Student: The target is LptC, the periplasmic protein of the LPS export ABC transporter, from Mucilaginibacter.

Target sequence: MKPLLFLSVFALILFGCNHGTKHAEANLDELTNHLKPGKHNYLAVFEKDSAKLTLDIGTYGKISGQMSVKYSDTSTVERQATDGTLMKAEFKGDTLRADYSFSSGPSGQNKYVNPVAFLHKGDTLIMGYGRVLNYLGRNYFDPATPIGFEKSKFRFVPVK

Starting binder: MIAVSPEPSDDKDKYKVNVSVDDDDVDIFVDKFKRDKGKYEVKLDNGVTVTVSKRGGFFHIFIKKDNKDYLFIFPESALSS

Backbone model:
């Protein structure tokens, strides 16, 4: 009976699952969507491309961050830096949402803001995708459509 | 209003992106396996220009409308289906 295995895992968490976990004091049977205060560094690798994500969680719960992408492929006609900051970062459920502010163009004079979302699953952040609207000069995820994570290969794994 | 939507493609060899501008829309199909280092440019019936380019694991969707530029980025893996 397959559902009974999930119930057993639930009971094991409470009965003294003692496998040397360092976070037994945080076992509330409900995954938190928030990271502890401090600096959290992540790396995502997809084929030969990589992205770095840094989150800084303040003691008051403010979230700031930076994301950069290293391109291994020189297939584009114009080399543009994909290096920017996460603005208005907050968790909504398990999902970290932010505005990704970055520059592009030959001299970096063009500024753009795109919505980004990261599903916090286990200790990883999975970059989401969805329908994006532009209204009154602002880009945002269409609230009428879900953000997808299941096909994303940009999974951000913690690094030191 | 501009809307950019990565969508599942029925063609396993192509990515699909829907772009809508002021009730005029287009499906843009990008070949997964052909290394095209240039830009894909599409002009909508309303005169709006849409440029799709690939840059290291991301699609850049550039739209020129009413003398303004809009840039949308999507992870390439998001367009796989």
């Amino acid at each position: 009976m397959k559902p009974l295995l999930f119930l057993s895992v639930f009971a094991l968490i409470l009965f003294g699952c003692n496998h040397g976990t360092k976070h037994a004091e945080a076992n509330l049977d409900e995954l938190t969507n928030h990271l502890k205060p401090g600096k959290h560094n992540y790396l995502a690798v997809f084929e030969k491309d990589s992205a770095k994500l840094t989150l800084d969680i303040g003691t008051y719960g403010k979230i700031s961050g930076q994301m950069s992408v290293k391109y291994s492929d020189t297939s584009t006609v114009e080399r543009q830096a994909t290096d920017g900051t996460l603005m208005k970062a907050e968790f909504k459920g398990d999902t970290l949402r932010a505005d990704y502010s970055f520059s592009s163009g030959p001299s970096g004079q063009n500024k753009y803001v795109n919505p980004v979302a990261f599903l916090h699953k286990g200790d990883t952040l999975i970059m989401g995708y969805g329908r994006v609207l532009n209204y009154l000069g602002r880009n945002y995820f269409d609230p009428a459509t879900p953000i997808g994570f299941e096909k994303s290969k940009f999974r951000f794994v913690p690094v030191k | 209003m501009i809307a950019v939507s990565p969508e599942p493609s029925d063609d396993k060899d192509k990515y699909k992106v829907n772009v809508s501008v002021d009730d005029d829309d287009v499906d843009i199909f990008v070949d997964k396996f052909k290394r095209d280092k240039g830009k894909y440019e599409v002009k909508l019936d309303n005169g709006v220009t849409v440029t799709v380019s690939k840059r290291g694991g991301f699609f850049h969707i550039f739209i020129k409308k009413d003398n303004k530029d809009y840039l949308f980025i999507f992870p390439e893996s998001a367009l796989s289906s």

Tutor: All structures and binding changes here are computed predictions rather than experimental observations.

Student: Is predicted binding diminished in the binder mutant with Val4His and Phe72Val?

Tutor: Yes, diminished. Phe72 lies against the target's Val132, Asn134 and Asn139, whereas the smaller valine reaches only Val132. The backbone hydrogen bond to that residue moves from binder position 4 to Ala3, and binder Ile2 loses its bond to target Asn134. Either the lost bulk or the shifted strand pairing could be responsible.

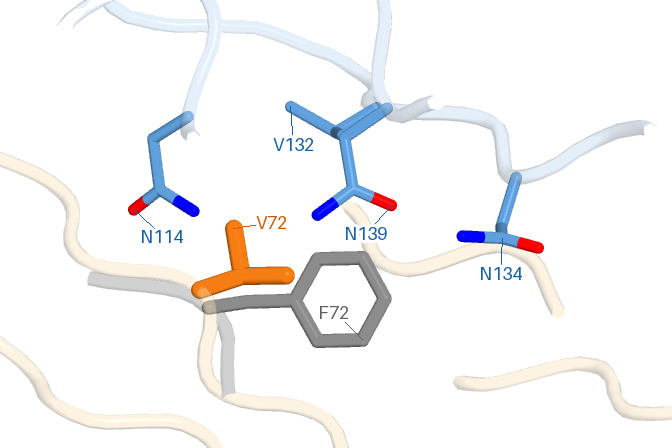
Phe72Val near target Val132, Asn134 and Asn139, with the old side chain gray, the new one orange and target residues blue. In every panel, a dashed line is a polar contact in that particular model; only those that persist from model to model count as bonds in the text.

Student: Rate Gly56Met with Leu71Val: helps, hurts, or neutral?

Tutor: It hurts predicted binding badly. Methionine fills out a loop position beside the target's Asp49, Val69, Tyr71 and Phe154, but Val71 gives up leucine's contact with target Phe102, and its backbone bond switches from target Asn114 to Asn139. The added bulk may push the binder out of place.

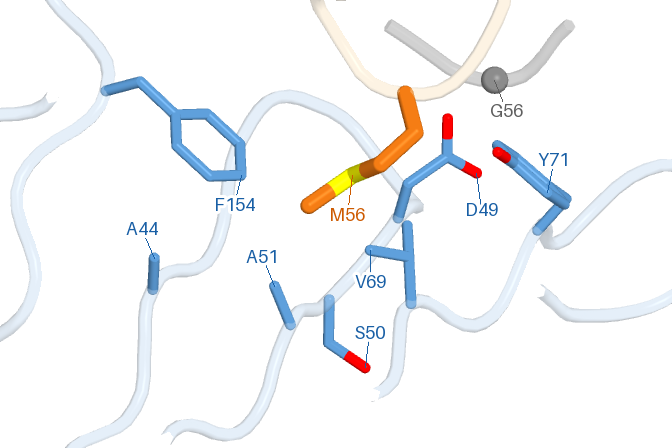
Gly56Met beside target Asp49, Val69, Tyr71 and Phe154.

Student: Does Ile73Leu with Ala78Glu improve predicted binding?

Tutor: Yes, and this becomes the best design so far. Leu73 keeps the target's Phe102 but loses Tyr100 and Asn114. Where Ala78 rested on target Tyr129, glutamate forms a salt bridge with target Lys153 and a backbone bond with Lys151. An acid suits this lysine-rich loop, though the changes share the credit.

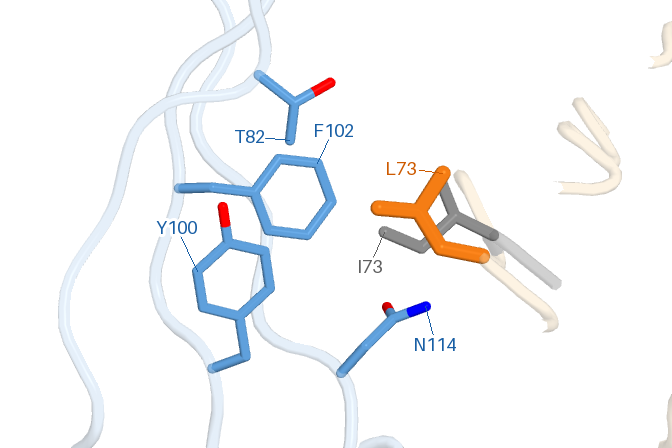
Ile73Leu near target Tyr100, Phe102 and Asn114.

Student: Tell me plainly whether Val4Phe with Arg55Leu helps or harms modelled binding.

Tutor: It harms it. Phe4 preserves the backbone bond to target Val132 and leans on that residue, while binder Phe74 loses touch with it. Leu55 still meets target Tyr71 but cannot replace arginine's hydrogen bond to the backbone of target Asp73, which may be part of the cost.

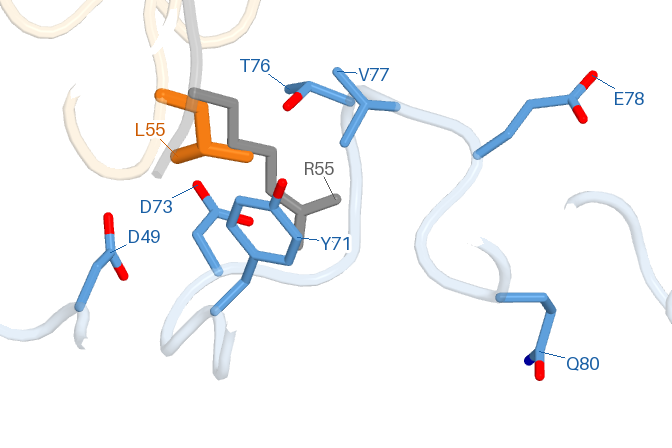
Arg55Leu near target Tyr71, Asp73, Val77 and Gln80.

Student: I'm deciding whether to order Phe59Ile with Ser77Ile. Is it expected to bind better or worse than the best design so far?

Tutor: Better, so both changes carry forward. Position 59 has no lasting target contact either way. Ile77 meets the target's Tyr129 and Lys151, as serine did, perhaps with a better nonpolar fit. Binder Glu78 loses its salt bridge, so the gain does not depend on that pairing.

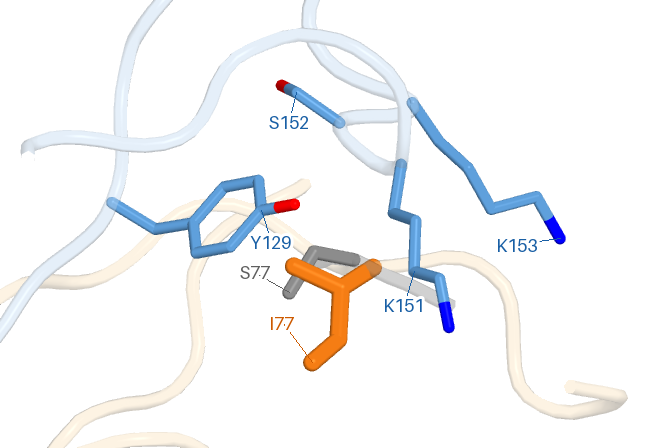
Ser77Ile beside target Tyr129 and Lys151.

Student: Do Arg55Leu and Gly56Phe together diminish predicted binding?

Tutor: They do. Leu55 only grazes target Tyr71, where arginine made firm contact. Phe56 lies against the target's Asp49 and Tyr71 but loses glycine's backbone hydrogen bond to Asp49. This loop may need glycine's small size and flexibility.

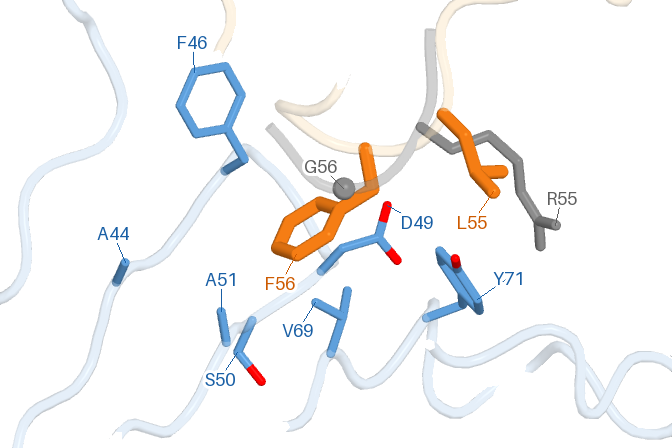
Gly56Phe and Arg55Leu near target Asp49 and Tyr71.

Student: How would you rate Pro6Gly with Gly56Glu?

Tutor: It hurts, in the prediction. Gly6 largely gives up proline's contact with target Tyr129. Glu56 loses the backbone bond to target Asp49 and places a negative charge near both that residue and Glu47, where repulsion is likely.

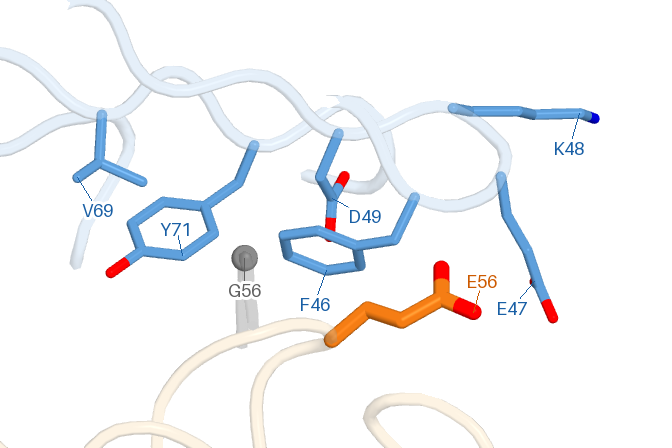
Gly56Glu near target Phe46, Glu47 and Asp49.

Student: Does Asp69Arg with Ile77Met improve modelled binding?

Tutor: No, it's roughly neutral, and neither is kept. Position 69 only skims target Tyr112, whichever charge it carries. Met77 retains isoleucine's contacts with target Tyr129 and Lys151, suggesting that either nonpolar side chain serves.

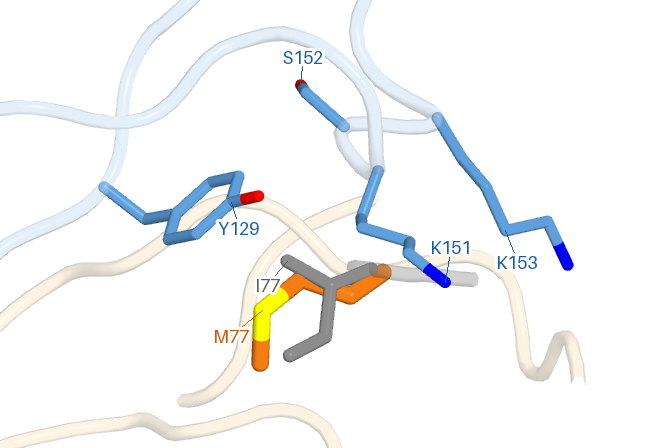
Ile77Met beside target Tyr129 and Lys151.

Student: Plainly, does Ile2Tyr with Phe58Gly help or harm?

Tutor: It harms predicted binding severely. Tyr2 maintains the backbone bond to target Asn134 and adds contact there. Gly58, however, abandons the hydrophobic patch formed by target Val69, Met127 and Phe154. Uncovering that patch is the likelier cause.

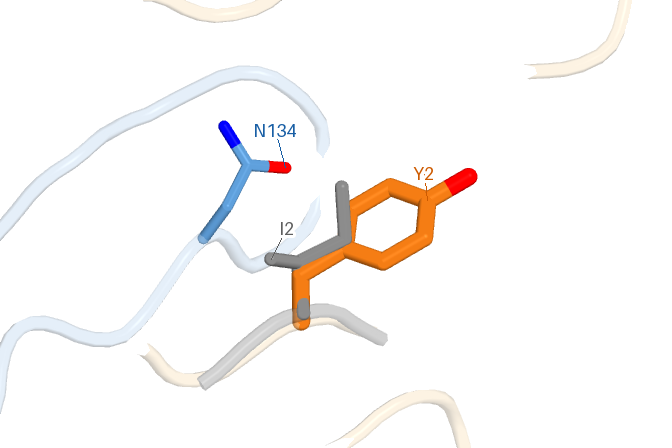
Ile2Tyr beside target Asn134.

Student: If I order Phe72Asn with Phe74Val, should I expect better or worse binding?

Tutor: Much worse, and the binder shifts on the target. Asn72 leaves the target's Val132, Asn134 and Asn139 for Phe102 and Asn114, while Val74 no longer holds Val132. Binder Gly56 and Phe58 also lose contacts, so at least one of the replaced rings probably helps seat the binder.

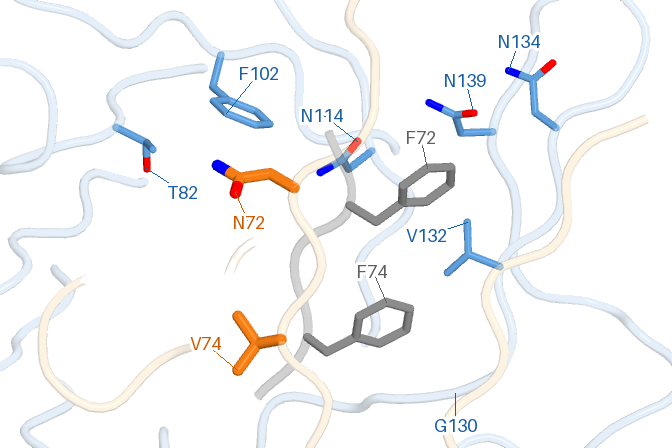
Phe72Asn and Phe74Val near target Phe102, Asn114, Val132, Asn134 and Asn139.

Student: Is predicted binding diminished with Pro6Tyr and Phe72Lys?

Tutor: Yes, greatly. Tyr6 loses proline's contact with target Tyr129. Lys72 touches target Val132 and hydrogen-bonds to Asn139, but no longer covers Asn134. A flexible, charged chain seems a poor substitute for a flat ring, even though salt bridges appear elsewhere.

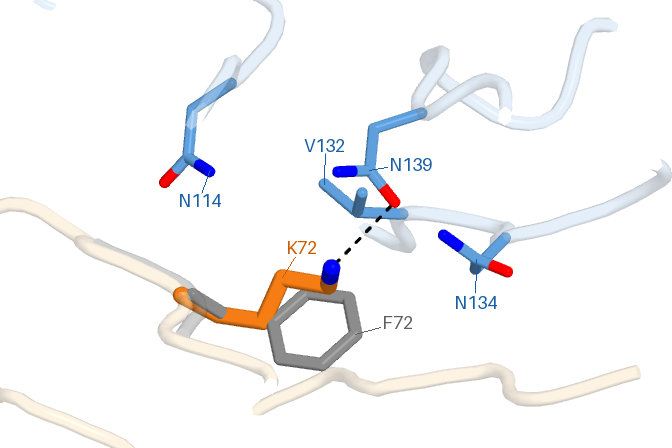
Phe72Lys near target Val132, Asn134 and Asn139.

Student: Rate Phe58Met with Phe74Gly for me.

Tutor: Neutral for predicted binding, so the best design so far stays. Met58 lets go of target Val69 but still covers Met127 and Phe154. Gly74 loses target Val132 at no evident net cost, which points to Phe72 as the more important ring in that earlier pair.

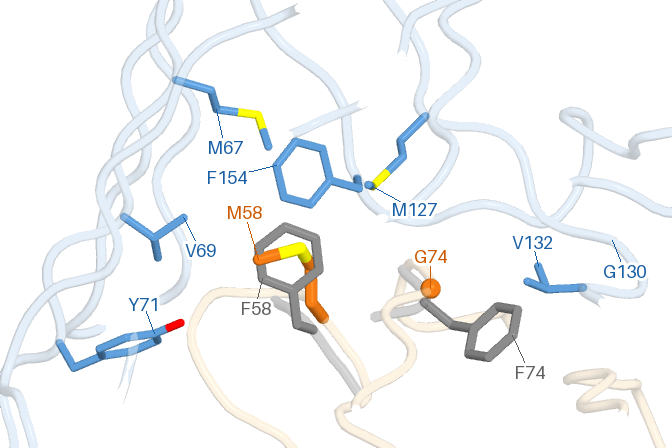
Phe58Met and Phe74Gly near target Val69, Met127, Val132 and Phe154.

Student: Is Met1Phe with Phe58Leu predicted to improve binding?

Tutor: No, it's about level and isn't adopted. Phe1 picks up target Leu133, where methionine only brushed Asn134. Leu58, like methionine there, keeps target Met127 and Phe154 without Val69. Position 58 seems to need hydrophobic bulk more than a ring.

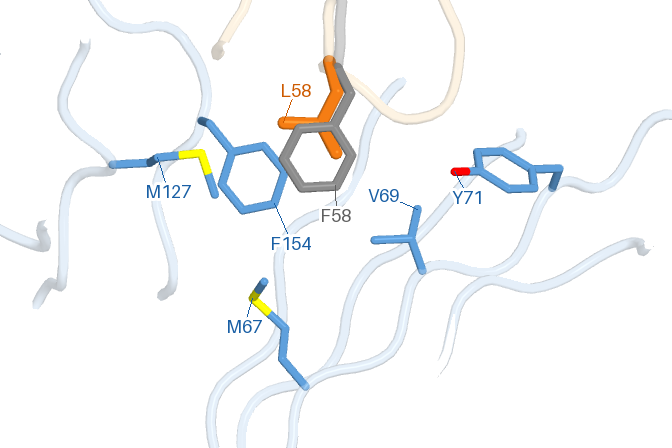
Phe58Leu near target Val69, Met127 and Phe154.

Student: Tell me plainly: does Phe62Trp with Leu71Val help or harm?

Tutor: Neither, really, as modelled, so both are left behind. Position 62 stays at the fringe of the interface. This time Val71 keeps leucine's contacts with target Phe102 and Tyr112 and the backbone bond to Asn114. That makes Gly56Met the stronger suspect in the earlier mutant containing Leu71Val.

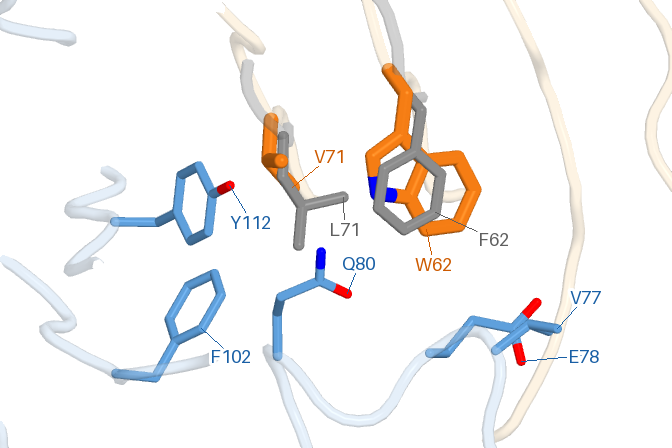
Leu71Val and Phe62Trp near target Glu78, Phe102 and Tyr112.

Student: Would Glu76Asp with Ser81Tyr be worth ordering over the best design so far?

Tutor: Predicted binding is about the same, so there is no switch. Asp76 keeps glutamate's contact and backbone bond with target Lys153, and such a bond needs no particular side-chain length. Neither serine nor tyrosine at 81 settles against the target.

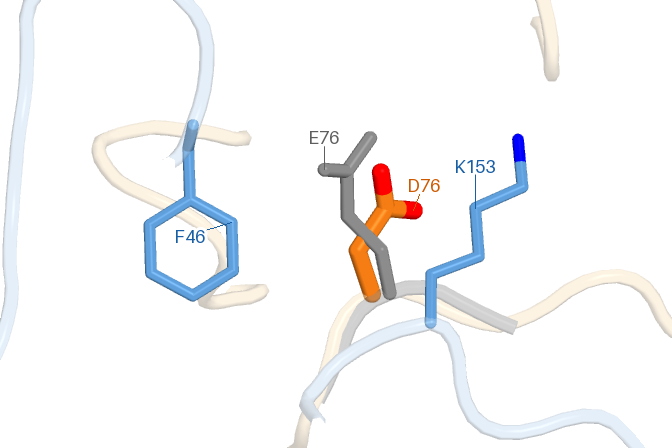
Glu76Asp near target Phe46 and Lys153.

Student: Is predicted binding diminished with Asp24Ala and Asp31Pro?

Tutor: No, it is enhanced, and both are kept. Neither position has a stable target contact before or after. Elsewhere, binder Pro8 gains target Tyr129 and binder Lys37 forms a salt bridge with target Asp73, although binder Asp36 nears the like-charged target Asp49. Any effect is presumably indirect, and the contacts don't establish its cause.

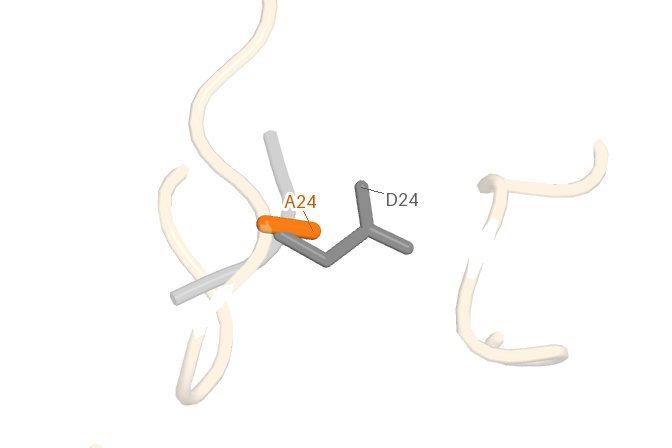
Asp24Ala, with no target residue close enough to be drawn.

Student: Which design is best overall?

Tutor: That last mutant, which combines Asp24Ala, Asp31Pro, Phe59Ile, Ile73Leu, Ser77Ile and Ala78Glu. It has a confidently modelled interface and is predicted to bind far better than the start.

Final binder: MIAVSPEPSDDKDKYKVNVSVDDADVDIFVPKFKRDKGKYEVKLDNGVTVTVSKRGGFIHIFIKKDNKDYLFLFPEIELSS

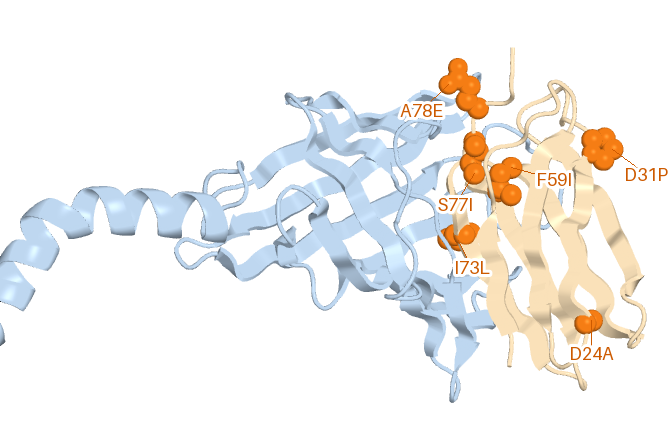
The final complex, with the target pale blue, the binder pale orange and side chains that differ from the start as orange spheres.

Student: So what does this target want from a binder?

Tutor: The predictions favor a largely hydrophobic strand at binder positions 71 to 75, supported by backbone pairing from binder Ile2 and Val4 to target Asn134 and Val132. They favor phenylalanine at 72, over target Val132, Asn134 and Asn139. Aliphatic side chains at 71 and 73 suit the aromatic patch of target Tyr100, Phe102 and Tyr112, with their backbones bonding to Asn114.

Binder position 58 appears to need phenylalanine, methionine or leucine against target Met127 and Phe154, and 56 does best as glycine beside target Asp49. Along the target's Lys151 to Lys153 loop, the favored design has backbone bonds from acidic residues at 76 and 78, with a nonpolar residue at 77.

The predictions argue against bulk or negative charge at 56, glycine at 58, and small or polar replacements at 72. Mutants replacing Val4, Pro6 or Arg55 also fare worse. Since the changes all come in pairs, each preference for a single position remains an inference.